The target is a phage tail assembly protein from Actinomycetes.

Target sequence: MPEKTPQDRKAKDGGHRFTVGGKTYTLPAISEDAAAQIPGGYMYDAAMKPDDDMAQLRLAFATLEAAKPSPAALTALKSLPAPQMLEVIGAWMGESSGSSD

Starting antibody Fv, its heavy (HC) and light (LC) chains each numbered sequentially: VH: EVKLEESGGGLVQPGGSMKLSCVASRFTYEEYLMNWVRQSPEKGLEWVAQIQKLILFDATHYAESVKGRFTISRDDSKSSVYLQMNNLRAEDTGIYYCTGPKMRNWGQGTLVTVSA VL: DIVMTQAAPSVPVTPGESVSISCRSSKSLLYENGKSDLYWFLQRPGQSPQLLIYRASNRFSGVPDRFSGSGSGTAFTLRISRVEAEDVGVYYCMQSLEPLRTFGAGTKLELK

Co-folded model of the target and the binder:
């Protein structure tokens, strides 16, 4: 797994904001230390089995857990209907992905 | 529901370069993976490249026939995927489609013609 | 590369008939979840391909129930009951077991 400098991440100041019931919450930016806790096999499987929904979900949820969102943000996120919850997680992970080239 | 629209095709000489664009009507988590697929009478449908969001970077894969010559990229703020094509050959001629995960969404295609 | 073979380049059919289109892969497409990563597409004249069946037997949203997929491993069948005029086009199978996806050459459904 490449460990990259901070410029490889997009979310710099406060992570990713989302709204539930008119209230705003924040998923924290994914730090290098948090990314290092994600099992390499989950990343490998997601990359090598791109149409395997379970491989994608395992990576997404492991990433969420590694980022250690506040209990309030996590509870709010989990209260969303599943498609909306996954949309928030996907946008959050997209903001954290490297597009520094 | 998600609509995809390709652009940037046209006529180009062998050895030339061209950049294709694909704009999605919305970019949700379900567009975490995007593909280019091309179609020609001689080879039919041929997967060309994919780009997938991952935590630290975008992972890319390429068909062997285009590796080293084509580069797929994305700009999520513009809901867009691109295909930079260099050192084009006659066998690259075809209609180029962008597609989403499981190829459940297809654009209308953009024609690339590589001819002297 | 996994080679996908559609032995019949075309199949003539009378409206109202049922028809089957075959696809074989050079390698088992069976995945750990017990399903095969085989997809079917229809390309109507002048249109882009559209997804009909995913993972061998699951109809995609909005696809009429007269379309059904079956098979596992290396041999797969798309069945179309009570063919309608709008079903005319080219049917492609595709494997998605590996990132390097490959398609069959297509089978054209033609009305007699």
């Amino acid at each position: 797994m490449p460990e990259k400098t901070p410029q490889d991440r997009k979310a710099k100041d406060g992570g990713h904001r989302f709204t539930v019931g008119g209230k705003t919450y924040t998923l924290p930016a994914i730090s290098e230390d948090a990314a290092a806790q994600i099992p390499g096999g989950y990343m490998y499987d997601a990359a090598m089995k791109p149409d395997d929904d379970m491989a994608q979900l395992r990576l997404a949820f492991a990433t969420l857990e590694a980022a250690k969102p506040s209990p309030a943000a996590l509870t709010a996120l989990k209260s969303l209907p599943a498609p909306q919850m996954l949309e928030v997680i996907g946008a959050w992970m997209g903001e954290s992905s490297g597009s520094s080239d | 529901e998600v609509k995809l629209e390709e652009s940037g095709g046209g006529l180009v000489q062998p050895g030339g370069s061209m950049k294709l664009s694909c704009v999605a009507s919305r970019f949700t988590y379900e567009e975490y993976l995007m593909n280019w697929v091309r179609q020609s009478p001689e080879k039919g449908l041929e997967w060309v490249a994919q780009i997938q969001k991952l935590i630290l970077f975008d992972a890319t894969h390429y068909a062997e026939s285009v590796k080293g010559r084509f580069t797929i990229s994305r700009d999520d703020s513009k809901s867009s995927v691109y295909l930079q094509m260099n050192n084009l050959r006659a066998e690259d001629t075809g209609i180029y489609y962008c597609t989403g995960p499981k190829m459940r969404n297809w654009g209308q295609g953009t024609l690339v013609t590589v001819s002297a | 590369d996994i080679v996908m073979t559609q032995a019949a380049p075309s199949v003539p059919v009378t409206p109202g008939e049922s028809v089957s289109i075959s696809c074989r892969s050079s390698k088992s497409l069976l995945y750990e979840n017990g399903k095969s990563d085989l997809y079917w597409f229809l390309q109507r004249p002048g249109q882009s391909p559209q997804l009909l069946i995913y993972r061998a037997s699951n109809r995609f949203s909005g696809v009429p129930d007269r379309f059904s997929g079956s098979g596992s491993g290396t041999a797969f069948t798309l069945r179309i009951s009570r063919v309608e005029a709008e079903d005319v086009g080219v049917y492609y199978c595709m494997q998605s077991l590996e990132p390097l996806r490959t398609f069959g050459a297509g089978t054209k459904l033609e009305l007699k």

Nothing here was measured: every structure and every effect on binding is a prediction.

Would HC L56Y make the antibody bind any differently from its parent, the starting design?

Result: Essentially no differently, as predicted. With leucine or tyrosine at this CDR-H2 position, the antibody has no reliable placement on the target. The parent stays.

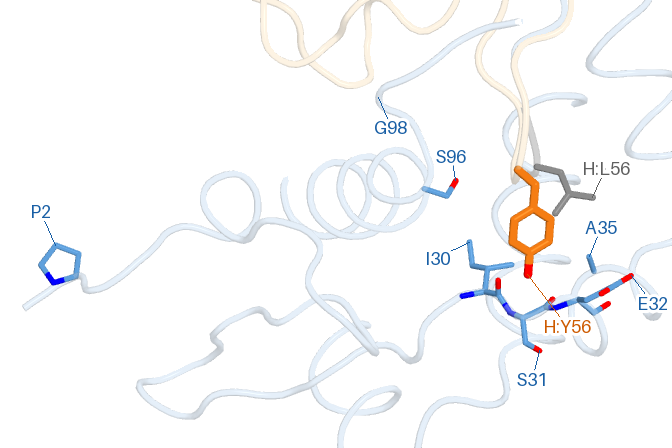
HC L56Y near the target's Ile30, Glu32 and Ala35, with the old side chain gray, the new one orange and target residues blue. Dashes in these pictures mark polar contacts in a single prediction; the description keeps to bonds found in a majority of the models.

Do HC Y29F, P101H and K102R together strengthen, weaken or preserve binding?

Result: They are predicted to preserve it. Removing a CDR-H1 hydroxyl and changing two CDR-H3 residues leaves the binding mode unresolved, and none of the edits is kept.

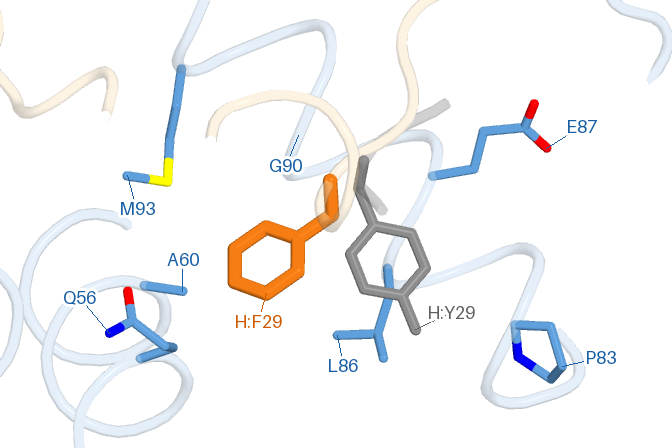
HC Y29F with the target's Gln56, Ala60 and Leu86.

How do HC K53Y and I55L, with LC Y39H, alter recognition of the target?

Result: Modelled recognition is about the same. Neither the CDR-H2 pair nor the CDR-L1 histidine has contacts we can trust, so the parent stands.

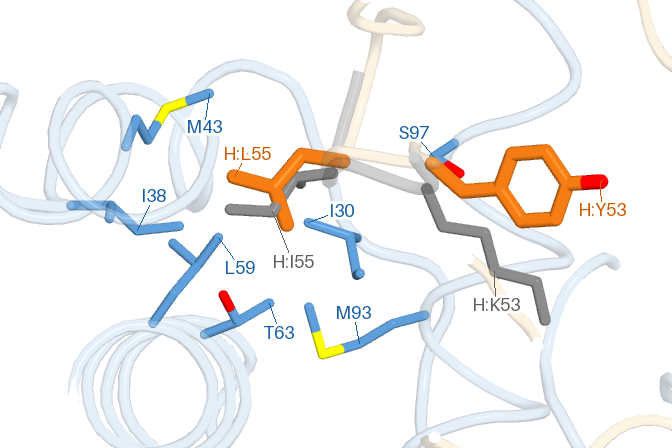
HC I55L and K53Y with the target's Ile38, Met43 and Met93.

Does the HC Y32E mutant gain or lose affinity?

Result: Neither, by prediction. The CDR-H1 glutamate hydrogen-bonds to the backbone of the target's Gly94, where the parent had no defined contact, but the edit brings no clear advantage and is dropped.

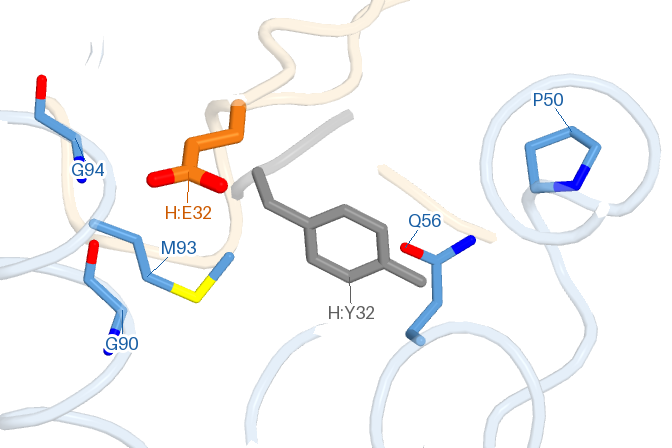
HC Y32E with the target's Pro50, Gln56 and Gly94.

What is the expected effect of HC R26I and I55T with LC P99A?

Result: No real effect is expected. These changes to CDR-H1, CDR-H2 and CDR-L3 leave the docking uncertain and are set aside.

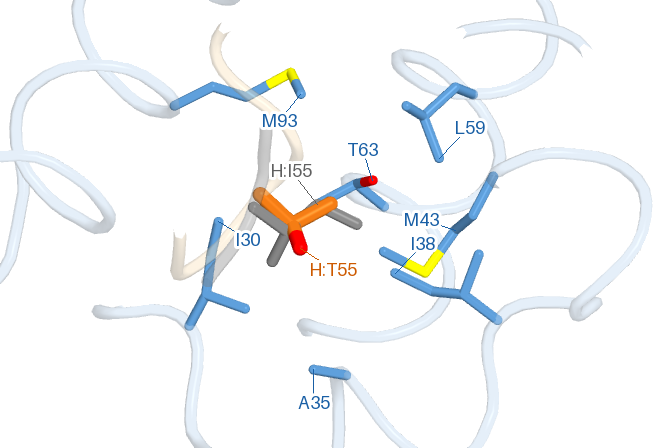
HC I55T with the target's Ile38, Met43 and Leu59.

Would HC L33S with LC L97G and P99Y change binding?

Result: Hardly at all, in the prediction. Shrinking two leucines and adding an aromatic ring to CDR-L3 yields no settled complex. The starting design remains the parent.

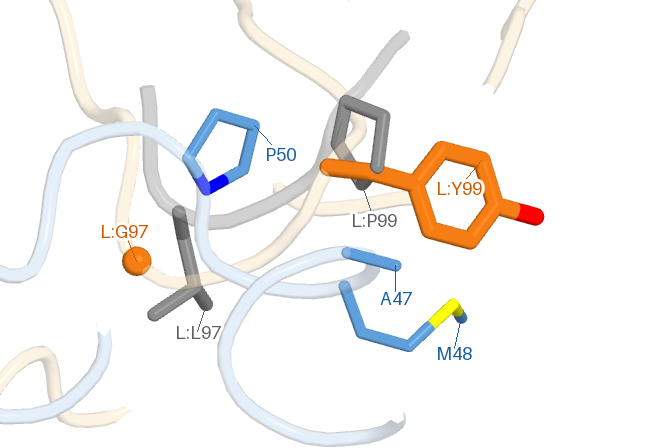
LC P99Y and L97G with the target's Ala47, Met48 and Pro50.

Does HC Y29W strengthen, weaken or preserve binding?

Result: It strengthens it, by this estimate. Where tyrosine had no dependable placement, the CDR-H1 tryptophan nestles against the target's Gln56, Leu57, Ala60, Leu86 and Gly90. Its broad indole probably covers this largely nonpolar helical patch better than a single ring can, which fits the lack of progress in the phenylalanine mutant. This becomes the parent.

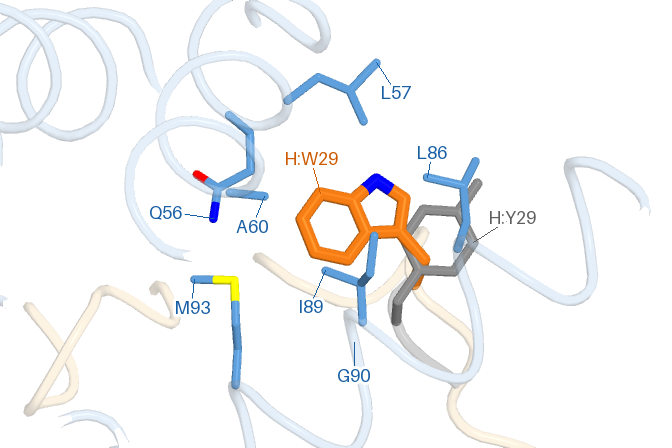
HC Y29W with the target's Gln56, Leu57, Ala60 and Leu86.

How do HC L33N and I55F, with LC S96Q, alter recognition?

Result: Predicted recognition worsens sharply. In the parent, HC Leu33 rests on the target's Pro50, HC Ile55 sits among its Ile38, Met43 and Leu59, and LC Ser96 hydrogen-bonds to its Asp51. The mutant has no convincing placement. Added polarity or bulk could be responsible, but no edit can be singled out, and none is kept.

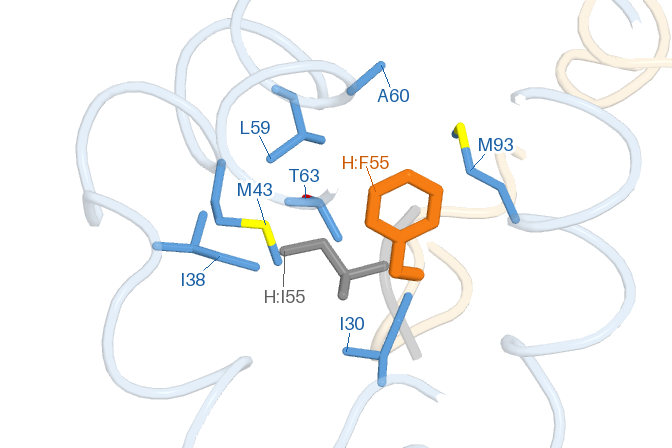
HC I55F with the target's Ile38, Met43 and Leu59.

Does combining HC Y32F and D58Y with LC S96P gain or lose affinity?

Result: It loses a great deal of predicted affinity, along with a defined binding mode. HC Tyr32 had hydrogen-bonded to the target's Pro50 backbone and Asp53, while HC Asp58 only grazed its Ser97 and Gly98. Phenylalanine lacks the tyrosine's hydroxyl, and proline lacks the one LC Ser96 offered the target's Asp51, so lost hydrogen bonds are a plausible cause. The parent stays.

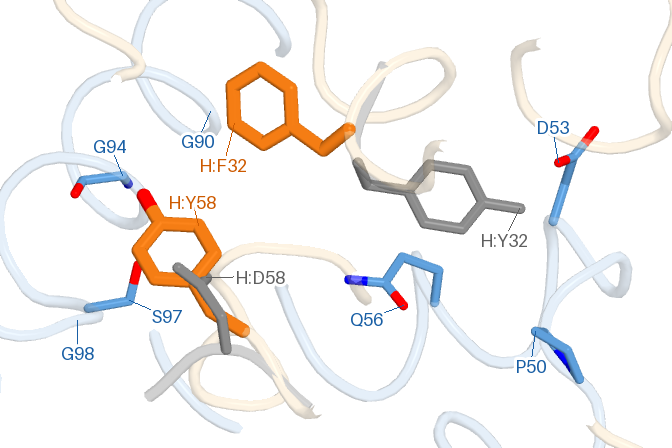
HC Y32F and D58Y, laid onto the parent's pose, with the target's Pro50, Asp53 and Ser97.

What should we expect from HC T28H and K102R with LC S96A?

Result: Binding is expected to diminish. HC Thr28 merely brushed the target's Glu87, but HC Lys102 formed a salt bridge with its Asp53 and, like LC Ser96, hydrogen-bonded to its Asp51. The mutant's placement is uncertain. Arginine retains the charge with a different shape, and alanine removes a hydroxyl, so either might upset this acidic site. All three edits are dropped.

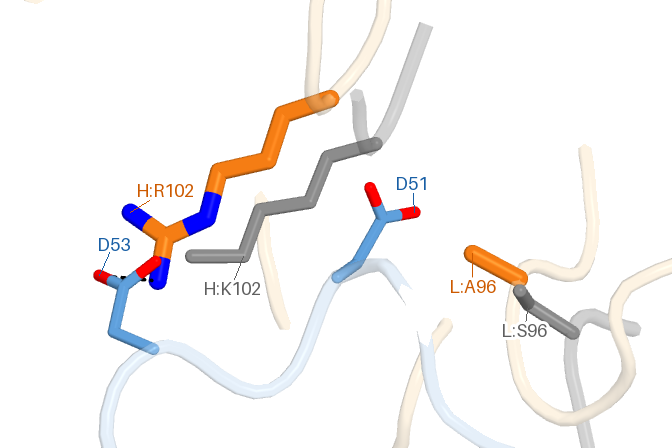
HC K102R and LC S96A with the target's Asp51 and Asp53.

Would HC W29V and K102Y, with LC Y39S, change binding?

Result: Yes, predicted binding is far weaker, with no reliable docking. Valine probably cannot span the tryptophan's patch, and tyrosine cannot replace the lysine's salt bridge. LC Tyr39 had only slight contact with the target's Asp51. The effects cannot be separated, and the parent stands.

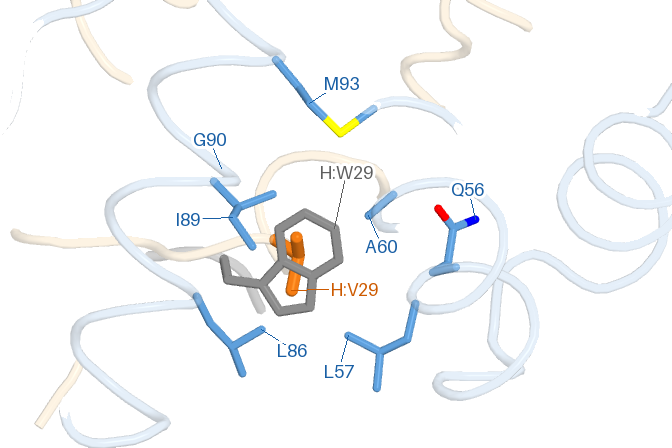
HC W29V with the target's Leu57, Ala60 and Leu86.

Does HC K53R strengthen, weaken or preserve binding?

Result: It is predicted to strengthen it. Like the lysine, this CDR-H2 arginine lies against the target's Met93 and hydrogen-bonds through its own backbone to the target's Gln56, though it no longer touches Gly94. The contacts don't explain the gain. The mutant becomes the parent.

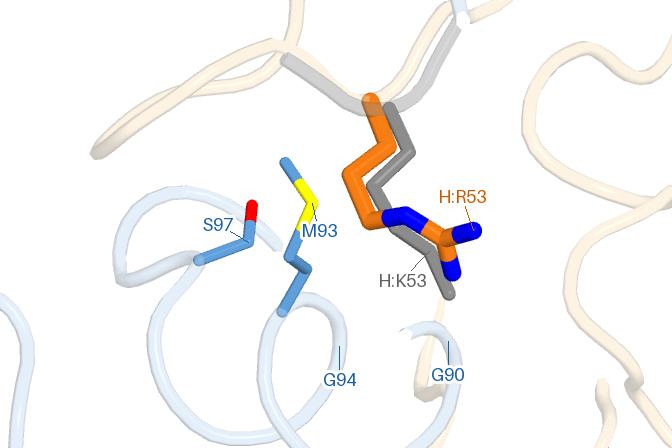
HC K53R with the target's Gly90, Met93 and Gly94.

How does HC L33D alter recognition?

Result: Modelled recognition worsens. Leucine covered the target's Pro50, whereas aspartate brings a negative charge close to its Asp51, so repulsion and lost packing are likely causes. New contacts appear elsewhere, but HC Arg53 loses its hold on the target's Gln56 and Met93. Leucine stays.

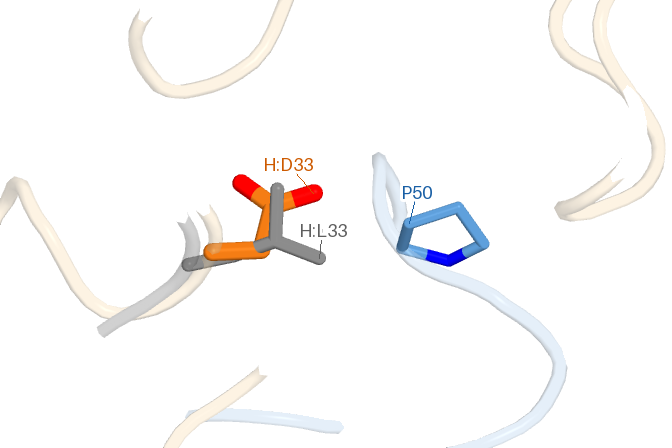
HC L33D with the target's Pro50.

Does the HC L54I mutant gain or lose affinity?

Result: It loses predicted affinity. Leucine leaned on the target's Met43, while isoleucine meets Ala47 instead, and HC Tyr32 and Arg53 each lose a hydrogen bond. Branching nearer the backbone may shift CDR-H2 enough to disturb its neighbours. The edit is dropped.

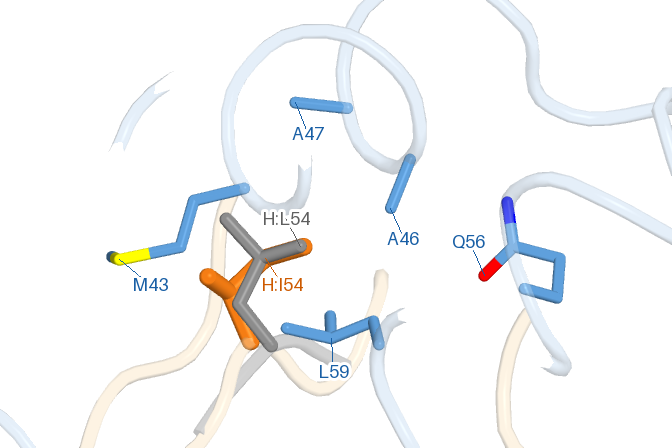
HC L54I with the target's Met43, Ala46 and Ala47.

What is the expected effect of HC I55V and L56K with LC D37N?

Result: They are expected to enhance binding. HC Val55 keeps isoleucine's contacts with the target's Ile38, Met43 and Leu59, and adds Thr63. HC Lys56 gives up leucine's contacts with the target's Glu32 and Ala35, but still lies along Ile30 and now hydrogen-bonds to its backbone. LC Asn37 just reaches the target's Asp51, and removing a negative charge there may help. Hydrogen bonds elsewhere come and go. All three edits enter the parent, sharing the credit.

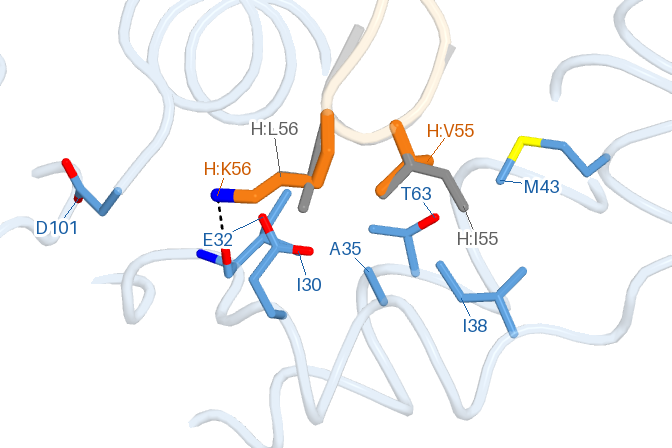
HC I55V and L56K with the target's Ile30, Ile38, Met43 and Thr63.

Would HC F57V and D58I, with LC S96T, change binding?

Result: Yes, predicted binding is stronger. HC Val57 retains phenylalanine's contact with the target's Met43. HC Ile58 trades aspartate's hydrogen bond to the target's Ser97 for packing along Gly98, Ser99 and Ser100, while the backbones of HC Leu54 and Lys56 now bond to Ser97. The group may therefore hold the target's tail more snugly. LC Thr96 keeps a hydroxyl and the bond to the target's Asp51, unlike the glutamine, proline and alanine tried earlier. All three are carried forward.

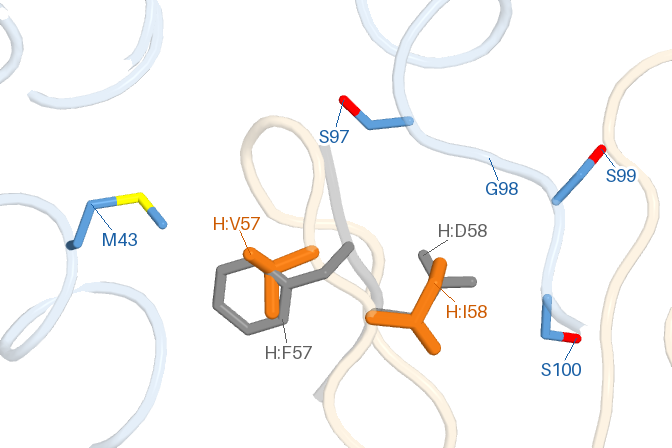
HC D58I and F57V with the target's Met43 and Ser97 through Ser100.

Does HC F27L strengthen, weaken or preserve binding?

Result: It weakens it greatly, by this estimate. Neither side chain steadily touches the target, yet HC Arg53 slips from the target's Met93 to Gly94, and framework residue HC Arg74 loses contacts with its Gly98 and Ser100. The phenylalanine may brace CDR-H1 and its surroundings from within. It stays.

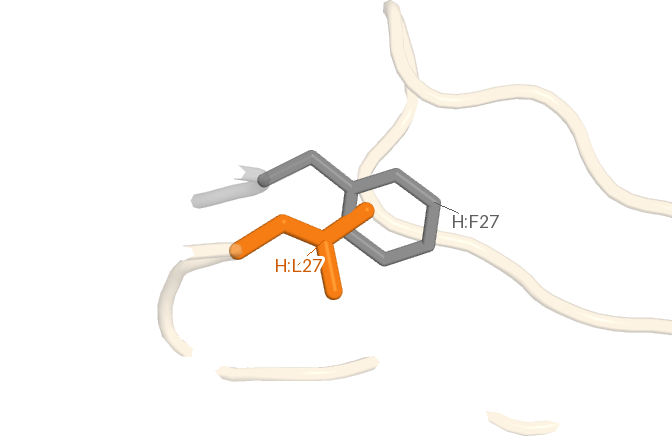
HC F27L, with no target residue close enough to draw.

How does HC F27L alter recognition when joined by LC N33D and L100T?

Result: Predicted recognition is much worse than the parent's. None of these positions has a lasting target contact before or after, but HC Lys56, Ile58 and Arg74 lose contacts with the target's tail. Since F27L alone is so costly, it could account for the drop. None of the edits is kept.

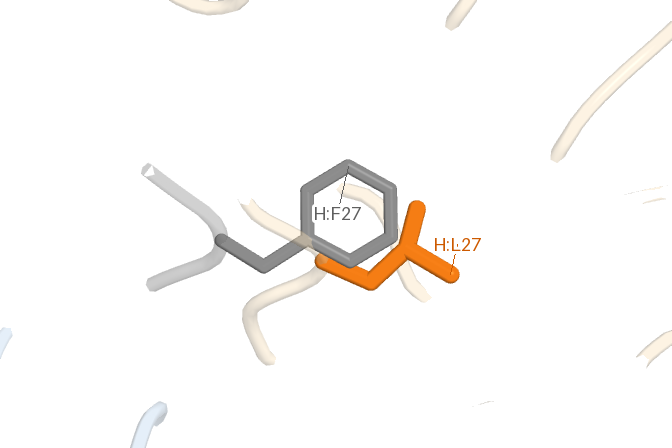
HC F27L in the triple mutant, with no target residue close enough to draw.

The best design overall carries HC Y29W, K53R, I55V, L56K, F57V and D58I, plus LC D37N and S96T. It has a confidently modelled interface and is predicted to bind far better than the start.

Final sequence: VH: EVKLEESGGGLVQPGGSMKLSCVASRFTWEEYLMNWVRQSPEKGLEWVAQIQRLVKVIATHYAESVKGRFTISRDDSKSSVYLQMNNLRAEDTGIYYCTGPKMRNWGQGTLVTVSA VL: DIVMTQAAPSVPVTPGESVSISCRSSKSLLYENGKSNLYWFLQRPGQSPQLLIYRASNRFSGVPDRFSGSGSGTAFTLRISRVEAEDVGVYYCMQTLEPLRTFGAGTKLELK

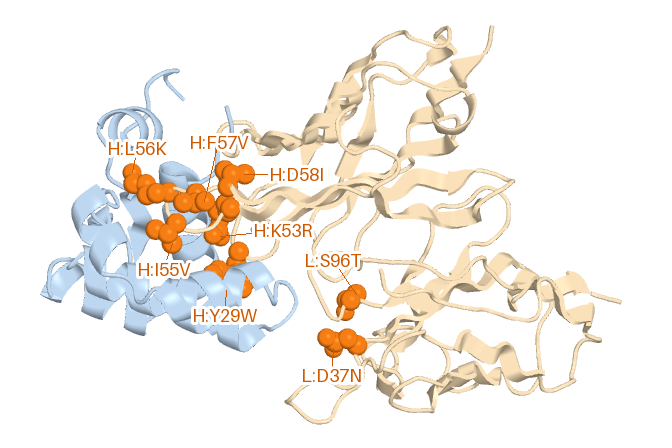
The final complex, with the target pale blue, the antibody pale orange and side chains that differ from the start as orange spheres.

So what does this target want? The predictions favor a large aromatic, tryptophan, at HC 29 against the target's helical patch around Leu57, Ala60 and Leu86. They favor aliphatic side chains around its Met43: leucine at HC 54, and valines at HC 55 and 57. Arginine at HC 53 covers the target's Met93, and lysine at HC 56 reaches its Ile30 backbone. Isoleucine at HC 58 joins framework residues HC Arg74 and Asp76 along the target's tail. Several of these choices were tested only in groups.

Around the target's Pro50, the predictions favor HC Tyr32 and Leu33. Its acidic Asp51 and Asp53 are met by positive charges, LC Arg101 and HC Lys102, and by a small hydroxyl-bearing side chain at LC 96. They argue against a negative charge at HC 33, isoleucine at HC 54, and swapping HC Phe27 for leucine, even though that ring makes no steady contact with the target.